Designing a helical minibinder against a PbsX family transcriptional regulator

The chemical problem at this site is to cover a mixed surface. Aromatic and aliphatic side chains on the target's β-strands lie beside charged residues and loops with exposed backbone. A binder must bury the greasy parts without depriving polar groups of partners. The target is a PbsX family transcriptional regulator, or possibly one domain of it.

Target sequence: MSATFSVTKWDEQPVSEEMIDFPINRVQAEYELEGDLKGKAWVEYLLYYLESNKEDGHLATARITGFLHFEGQYKGKTGTFTAAEKGIFDKGSLDSPGMIIKGTGELHSLVGSYQYDFVGDNSKLILDFKDNE

Starting binder, 80 residues: SSSSEKAEEFLKQFREVMRTGNMDAVIEILKEFLEKMKDFSKEERRRIYEELARMVSLPAELTGKADEVEKVLNEIAKAL

Predicted complex (target, then binder):
Amino acid sequence: MSATFSVTKWDEQPVSEEMIDFPINRVQAEYELEGDLKGKAWVEYLLYYLESNKEDGHLATARITGFLHFEGQYKGKTGTFTAAEKGIFDKGSLDSPGMIIKGTGELHSLVGSYQYDFVGDNSKLILDFKDNE
Amino acid sequence: SSSSEKAEEFLKQFREVMRTGNMDAVIEILKEFLEKMKDFSKEERRRIYEELARMVSLPAELTGKADEVEKVLNEIAKAL
């Protein structure tokens, strides 16, 4: 099971502009999803930026923690779910699985997890969901 | 206005473009920085570069634009 997604908003701000050497940014992002998930996701992240080896490229490394809130359809069932995400982003690799906390509507019994996957040019969520109804 | 103030104005503009989620527009503003780097001190160029590289990285991966962004960041880094 999978869904493709596109980023439609990325609002990133430092958590504090006054504190020196405080490498945390807050992100509010939005995704549109197609596939086994069809709808919209809202994302709230905290990104802790780590020192990176500039010899390997210019993209950053960060620890990620936050939540994703989905509204739409899972295989034709309508509702919402919220997931907790925790992991690391490192130069073309995102290892930040999401774990479902709670679903609503027709998704109220939805449980499981998802992972980010960037095979080819498509950004995907690989889903491991169970619907206990 | 001071150099520091001009750097903050550019970073604010960058965040506004990032906020749209439009990575093609983000890549264009990175190229715009590359062209206008002489307007900033060397210390400011490095600070701006580090902030740009931080904020652009995850959305570049999420949108499949990492290679394009990496190329522009590399050109900026060479001009620091």

All structures and effects here come from computer prediction, and none has experimental confirmation.

At the start, binder helix 1 meets target Lys9, Trp10 and Asp11. Helix 3 lies across target Trp10, Phe89 and their hydrophobic neighbours, while helix 4 meets target His58. Mutations always refer to the binder. Each mutant is built on the working design, the best so far, and compared with it.

1. With p.Met18Leu/p.Ala77Tyr, predicted binding is tighter than in the starting design. Leu18 in helix 1 packs on target Trp10, as methionine did. In helix 4, Ala77 only grazed target His58, whereas tyrosine reaches both His58 and target Lys54. Binder Arg15 also gains a hydrogen bond to target Gln13. The added aromatic surface is a plausible cause, though neither mutation is tested alone. This becomes the working design.

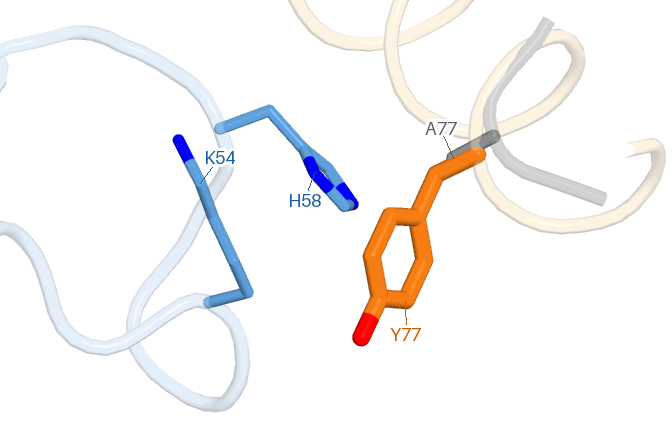
Close-up of p.Ala77Tyr beside target Lys54 and His58, with the old side chain gray, the new one orange and target residues blue. Only one of the repeated predictions is pictured each time, with dashes for its possible hydrogen bonds; a bond that most other predictions lack is treated as absent in the text.

2. The predicted affinity conferred by p.Arg19Lys/p.Leu73Phe roughly equals that of the working design. Lys19 in helix 1 loses arginine's salt bridge to target Asp11 but keeps the backbone hydrogen bond with target Trp10. Phe73 in helix 4 takes over leucine's packing on target His58. The salt bridge may therefore be dispensable. Neither mutation is kept.

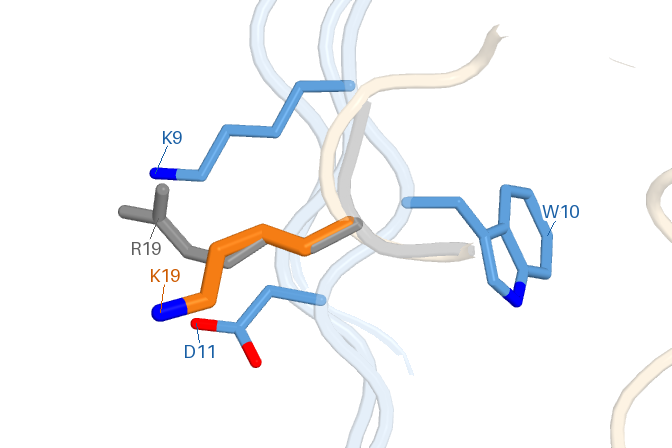
Close-up of p.Arg19Lys with target Lys9, Trp10 and Asp11.

3. p.Thr20Ile/p.Arg54Glu/p.Asn74Tyr greatly weakens predicted binding and is discarded. The mutant has no reliable placement, so only the old contacts can be read. Binder Thr20 brushed target Thr8 and Lys9, binder Arg54 packed on target Tyr49, and binder Asn74 hydrogen bonded to target His58. Charge reversal at 54 is one suspect among three.

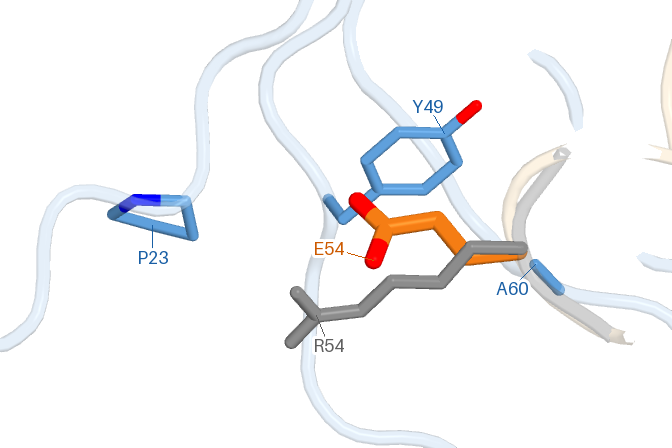
Close-up of p.Arg54Glu, laid onto the earlier design's pose, with target Pro23, Tyr49 and Ala60.

4. Next comes p.Leu58Val/p.Pro59Ile, whose modelled binding is far weaker than the working design's. These helix 3 positions both packed on target Trp10, with Leu58 also reaching target Leu47, Phe89 and Leu94. The new residues instead touch target Leu46 and Ile24, respectively, suggesting that the binder has moved. Staying hydrophobic is apparently not enough when shape changes, and the pair is dropped.

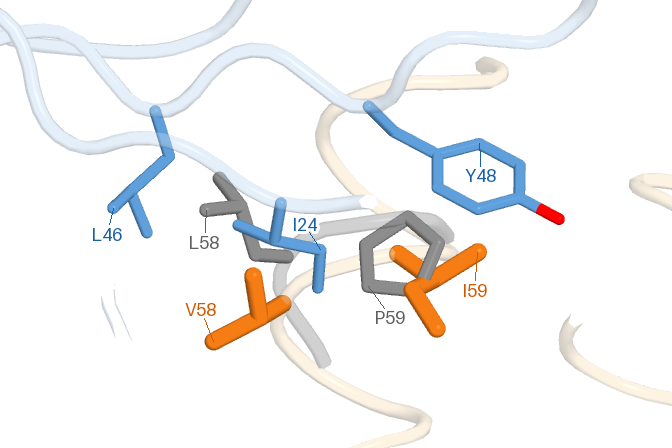
Close-up of p.Leu58Val/p.Pro59Ile, with the old binder laid onto the new pose, showing target Ile24, Leu46 and Tyr48.

5. The interaction made by p.Leu18Ala/p.Leu58Lys loses much of its predicted strength, and no dependable complex emerges. Both leucines packed on target Trp10. Alanine offers the ring little surface, while lysine would bring a charge among nonpolar side chains, where shedding water is costly. Either could explain the loss, and both leucines stay.

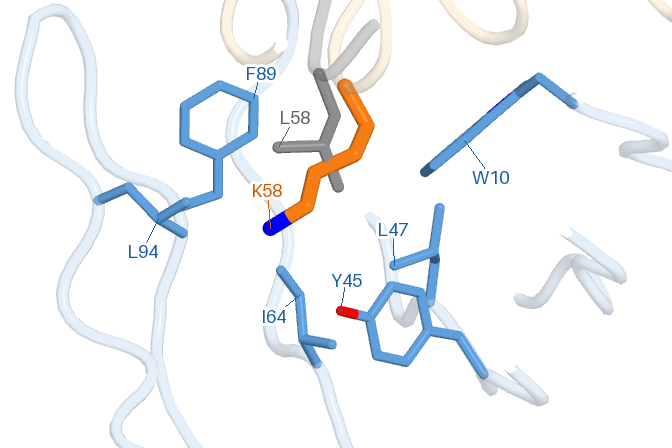
Close-up of p.Leu58Lys with target Trp10, Leu47, Phe89 and Leu94.

6. p.Leu18Ile/p.Gly21Met is worth a look, because it impairs predicted binding. Ile18 still packs on target Trp10, and Met21, in the loop after helix 1, covers target Val7 through Trp10, which glycine hardly reached. However, binder Met55 loses target Glu12 and binder Thr63 loses target Val7. Isoleucine's β-branch may sit awkwardly in the helix, but the contacts do not settle the cause. The mutant is set aside.

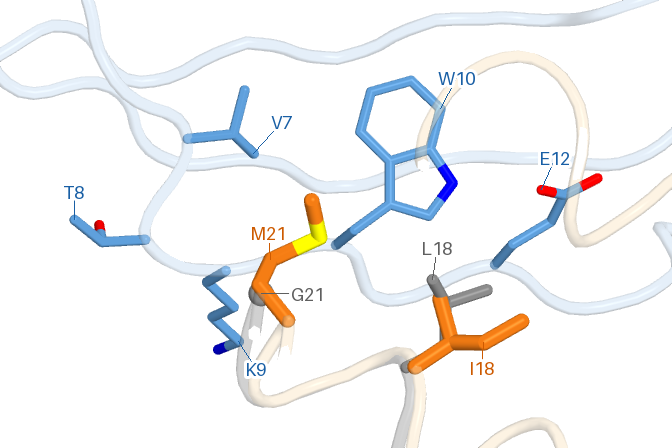
Close-up of p.Leu18Ile/p.Gly21Met with target Val7, Thr8, Lys9 and Trp10.

7. With p.Gly21Met/p.Glu50Leu/p.Glu61Leu, predicted binding is tighter than in the working design. Met21 again covers target Val7 through Trp10. In helix 3, Leu50 gives up a salt bridge to target Lys54 and finds no lasting partner. Leu61 retains glutamate's packing on target Phe89 and Gly92 and adds Ser93 and Phe118. Replacing a carboxylate beside aromatic rings plausibly helps, although credit belongs to the set. All three are carried forward. Met21's presence here also casts suspicion on Ile18 in mutant 6.

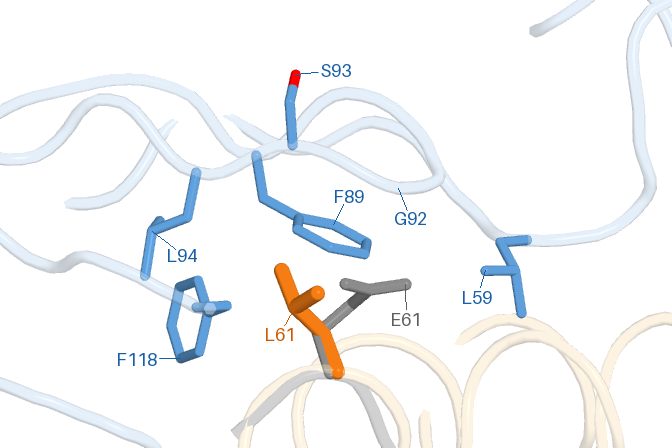
Close-up of p.Glu61Leu with target Phe89, Gly92, Ser93 and Phe118.

8. The computed affinity of p.Leu58Met/p.Asn74Glu about matches that of the working design. Flexible Met58 keeps leucine's contacts and adds target Leu47 and Ile64. Glu74 in helix 4 still packs on target His58 but loses asparagine's hydrogen bond. The effects may cancel or may both be small, and neither mutation is adopted.

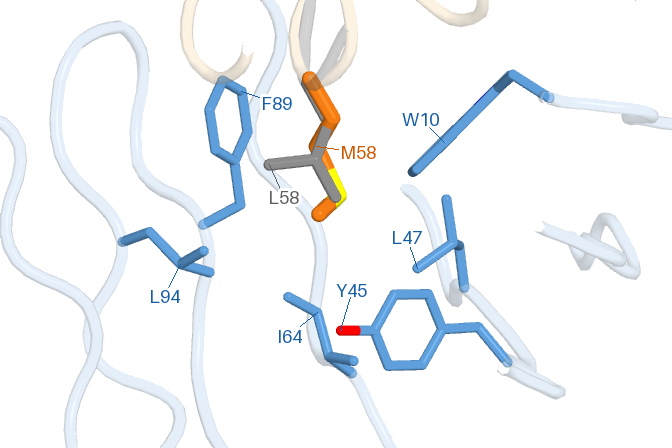
Close-up of p.Leu58Met with target Trp10, Leu47, Ile64, Phe89 and Leu94.

9. p.Phe40Tyr/p.Leu58Met/p.Asn74Glu leaves predicted binding essentially unchanged. Positions 58 and 74 behave as in mutant 8, so the comparison isolates binder position 40. This loop residue makes no persistent target contact as phenylalanine or tyrosine, and the added hydroxyl shows no clear effect. The working design stands.

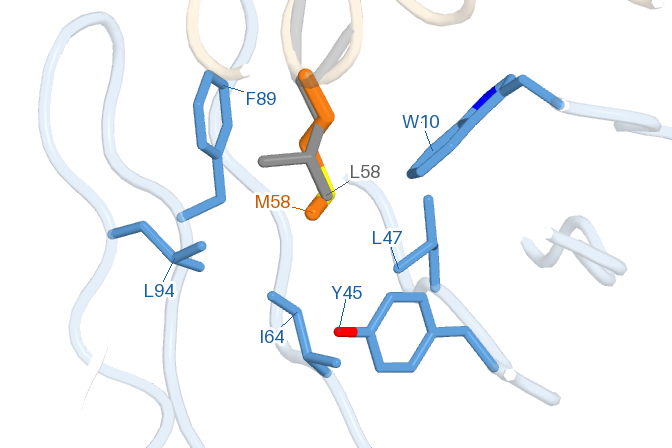
Close-up of p.Leu58Met with target Trp10, Tyr45, Leu47 and Ile64.

10. For p.Leu18Trp/p.Asn74Thr, modelled binding is much weaker than the working design's. Trp18 still packs on target Trp10, but nearby binder Arg15 and Arg19 lose contacts with target Gln13 and Lys9. Thr74 touches target His58 without the hydrogen bond. Since mutant 8 tolerates losing that bond, crowding by the large indole is the likelier explanation. Both mutations are rejected.

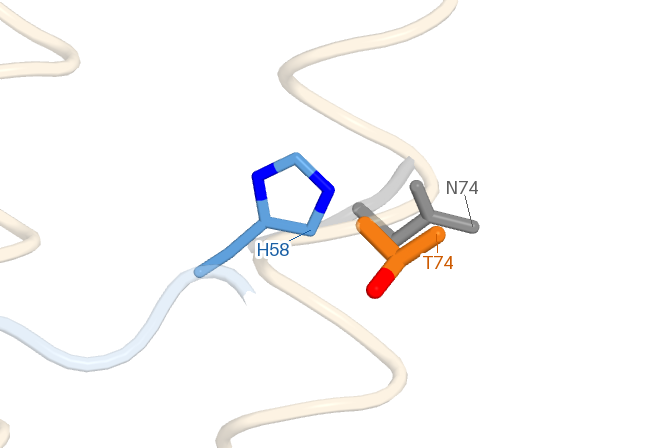
Close-up of p.Asn74Thr with target His58.

11. The interaction made by p.Ser57Thr/p.Leu61Ala loses predicted strength against the working design. In helix 3, Thr57 preserves serine's contacts, including the hydrogen bond to target Ala60's backbone, and adds target Lys91. Ala61 keeps only target Gly92, giving up Phe89, Ser93 and Phe118. Uncovering those aromatic rings probably accounts for the loss, and the pair is not retained.

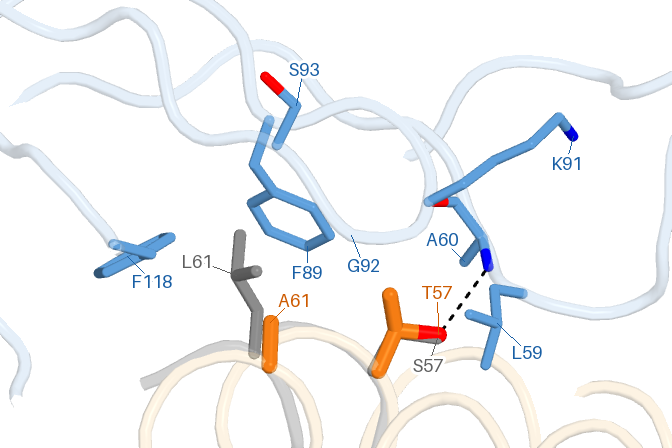
Close-up of p.Ser57Thr/p.Leu61Ala with target Ala60, Phe89, Lys91, Gly92 and Phe118.

12. p.Leu18Ala/p.Arg54Glu deserves a look, as it severely impairs predicted binding. The former side chains packed on target Trp10 and Tyr49, respectively, and the mutant cannot be placed with confidence. Each mutation has appeared in an earlier large loss, but never alone, so their shares remain unknown. Neither is kept.

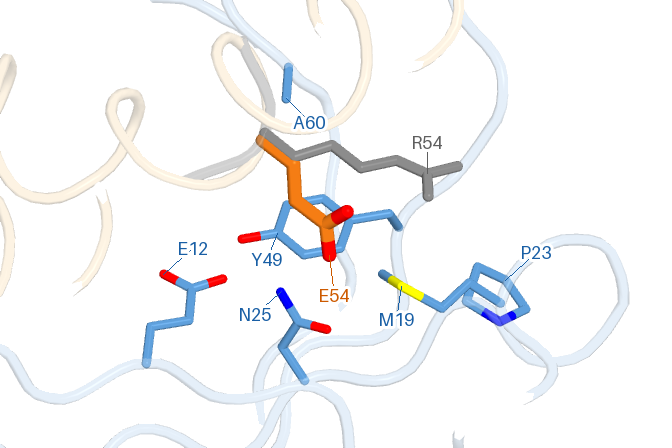
Close-up of p.Arg54Glu, laid onto the earlier design's pose, with target Glu12, Pro23, Asn25 and Tyr49.

13. With p.Leu52Gln/p.Asn74Lys, predicted binding is on par with the working design, which stays. Position 52 in helix 3 has no lasting target contact before or after. Lys74 packs on target His58 without asparagine's hydrogen bond. Mutants with either charge at 74 hold their ground, suggesting that this position makes few chemical demands.

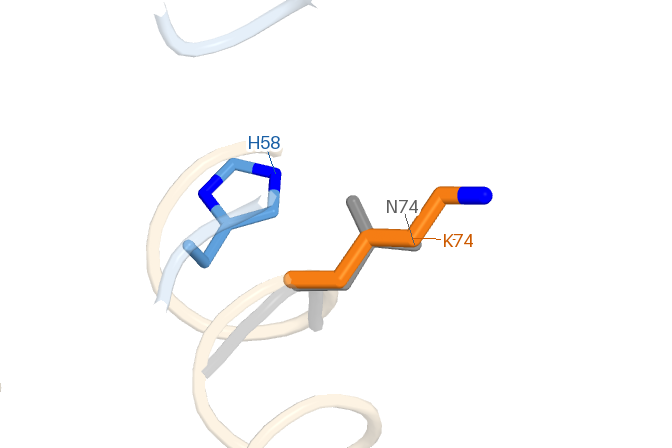
Close-up of p.Asn74Lys with target His58.

14. The expected affinity of p.Arg19Ser/p.Leu58Ile is about that of the working design. Ser19 loses the salt bridge to target Asp11 and the like-charge encounter with target Lys9, while its backbone bond with target Trp10 persists. Ile58 keeps target Trp10 and Phe89, trading Leu94 for Leu47. A nonpolar residue of leucine's size seems adequate here, but neither mutation is adopted.

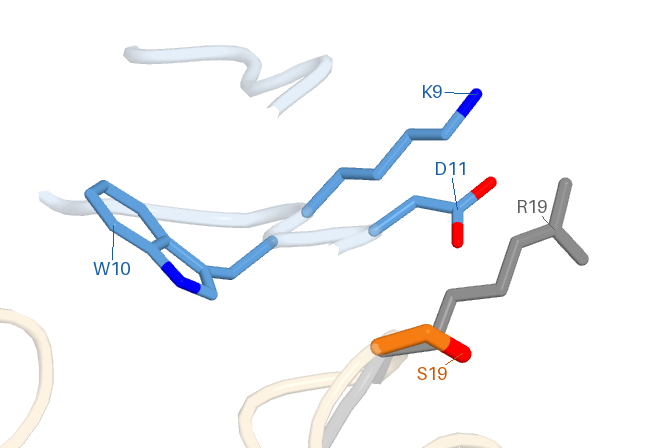
Close-up of p.Arg19Ser with target Lys9, Trp10 and Asp11.

15. p.Met55Asn/p.Leu61Lys leaves modelled binding about the same and is not kept. Asn55 in helix 3 only skims target Glu12, on which methionine packed. Lys61 still packs on target Phe89, Gly92 and Phe118, and hydrogen bonds to the Gly92 backbone. Its long hydrocarbon stem may stand in for leucine, so reach seems to matter more at 61 than absence of charge.

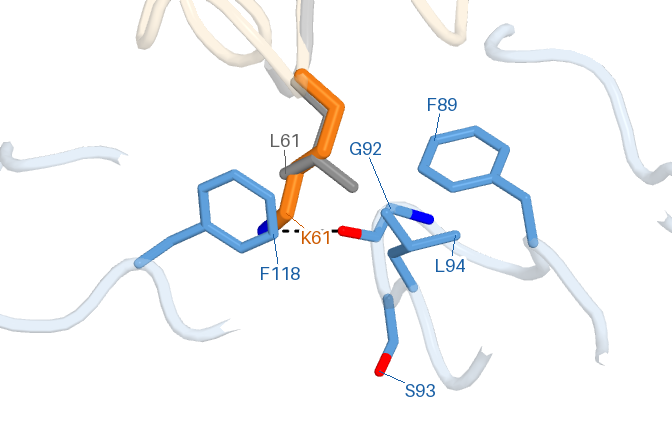
Close-up of p.Leu61Lys with target Phe89, Gly92 and Phe118.

16. For p.Met21Val/p.Tyr49Leu/p.Arg54Val, computed binding is weaker than the working design's. Val21 touches the same target strand as methionine, and binder Val54 retains the packing and backbone hydrogen bond to target Tyr49. Binder Leu49 in helix 3, however, loses tyrosine's hydrogen bond to target His58 and its packing on target Lys54. That is the most visible cost, though it is not isolated. The mutant is dropped.

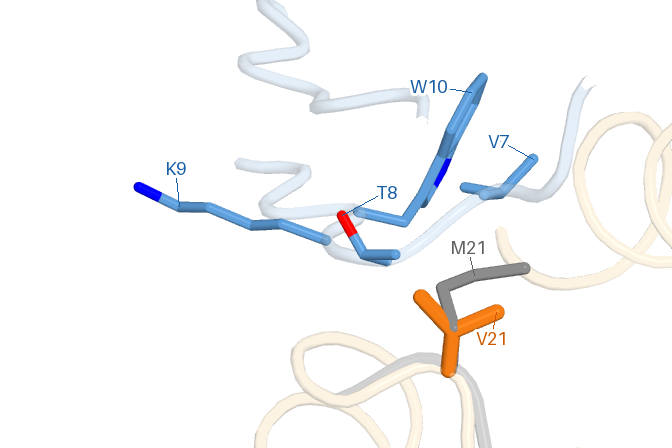
Close-up of p.Met21Val with target Val7, Thr8, Lys9 and Trp10.

17. The interaction made by p.Arg15His/p.Arg19Trp loses a great deal of predicted strength, and the pair is rejected. In helix 1, His15 exchanges arginine's hydrogen bond to target Gln13 for bonds to target Asp11 and the Glu12 backbone. Trp19 keeps the backbone bond with target Trp10 but loses the salt bridge to Asp11. Mutants 2 and 14 tolerate that loss, so the contacts do not readily explain this result.

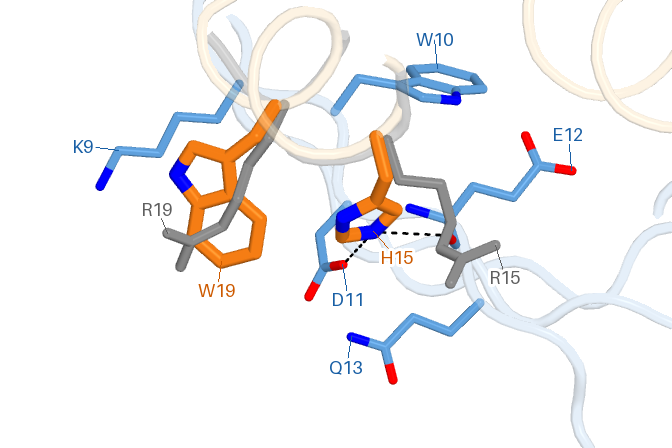
Close-up of p.Arg15His/p.Arg19Trp with target Trp10, Asp11, Glu12 and Gln13.

The best design overall is mutant 7, which differs from the start by p.Met18Leu/p.Gly21Met/p.Glu50Leu/p.Glu61Leu/p.Ala77Tyr. Its predicted binding is far stronger than the starting design's, and its interface is modelled with confidence.

Final binder: SSSSEKAEEFLKQFREVLRTMNMDAVIEILKEFLEKMKDFSKEERRRIYLELARMVSLPALLTGKADEVEKVLNEIYKAL

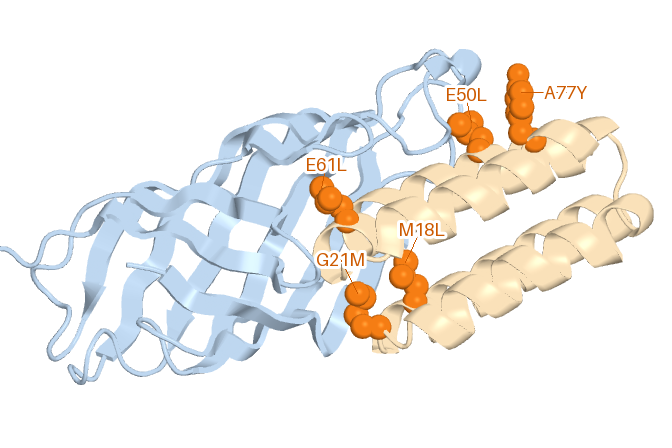
The whole final complex, with the target pale blue, the binder pale orange and side chains that differ from the start as orange spheres.

What does this target want from a binder? The predictions favor close nonpolar packing around target Trp10 and Phe89. On the binder, that means leucine at 18, methionine at 21, leucine or a similarly sized hydrophobe at 58, and leucine or lysine at 61 to reach target Phe118. Binder Pro59 and Leu62 complete this patch, although Leu62 is never varied. Around target His58 and Lys54, the favored design places tyrosines at binder positions 49 and 77. It also retains backbone-directed hydrogen bonds from binder Arg19, Arg54, Ser57 and Glu70. The salt bridges at binder positions 19 and 50 and the hydrogen bond at 74 appear negotiable.

Because mutations come in groups, the warnings are inferences. The predictions argue against alanine, isoleucine or tryptophan at binder position 18, lysine at 58, glutamate at 54, alanine at 61 and leucine at 49. They also disfavor pairing Val58 with Ile59, or His15 with Trp19.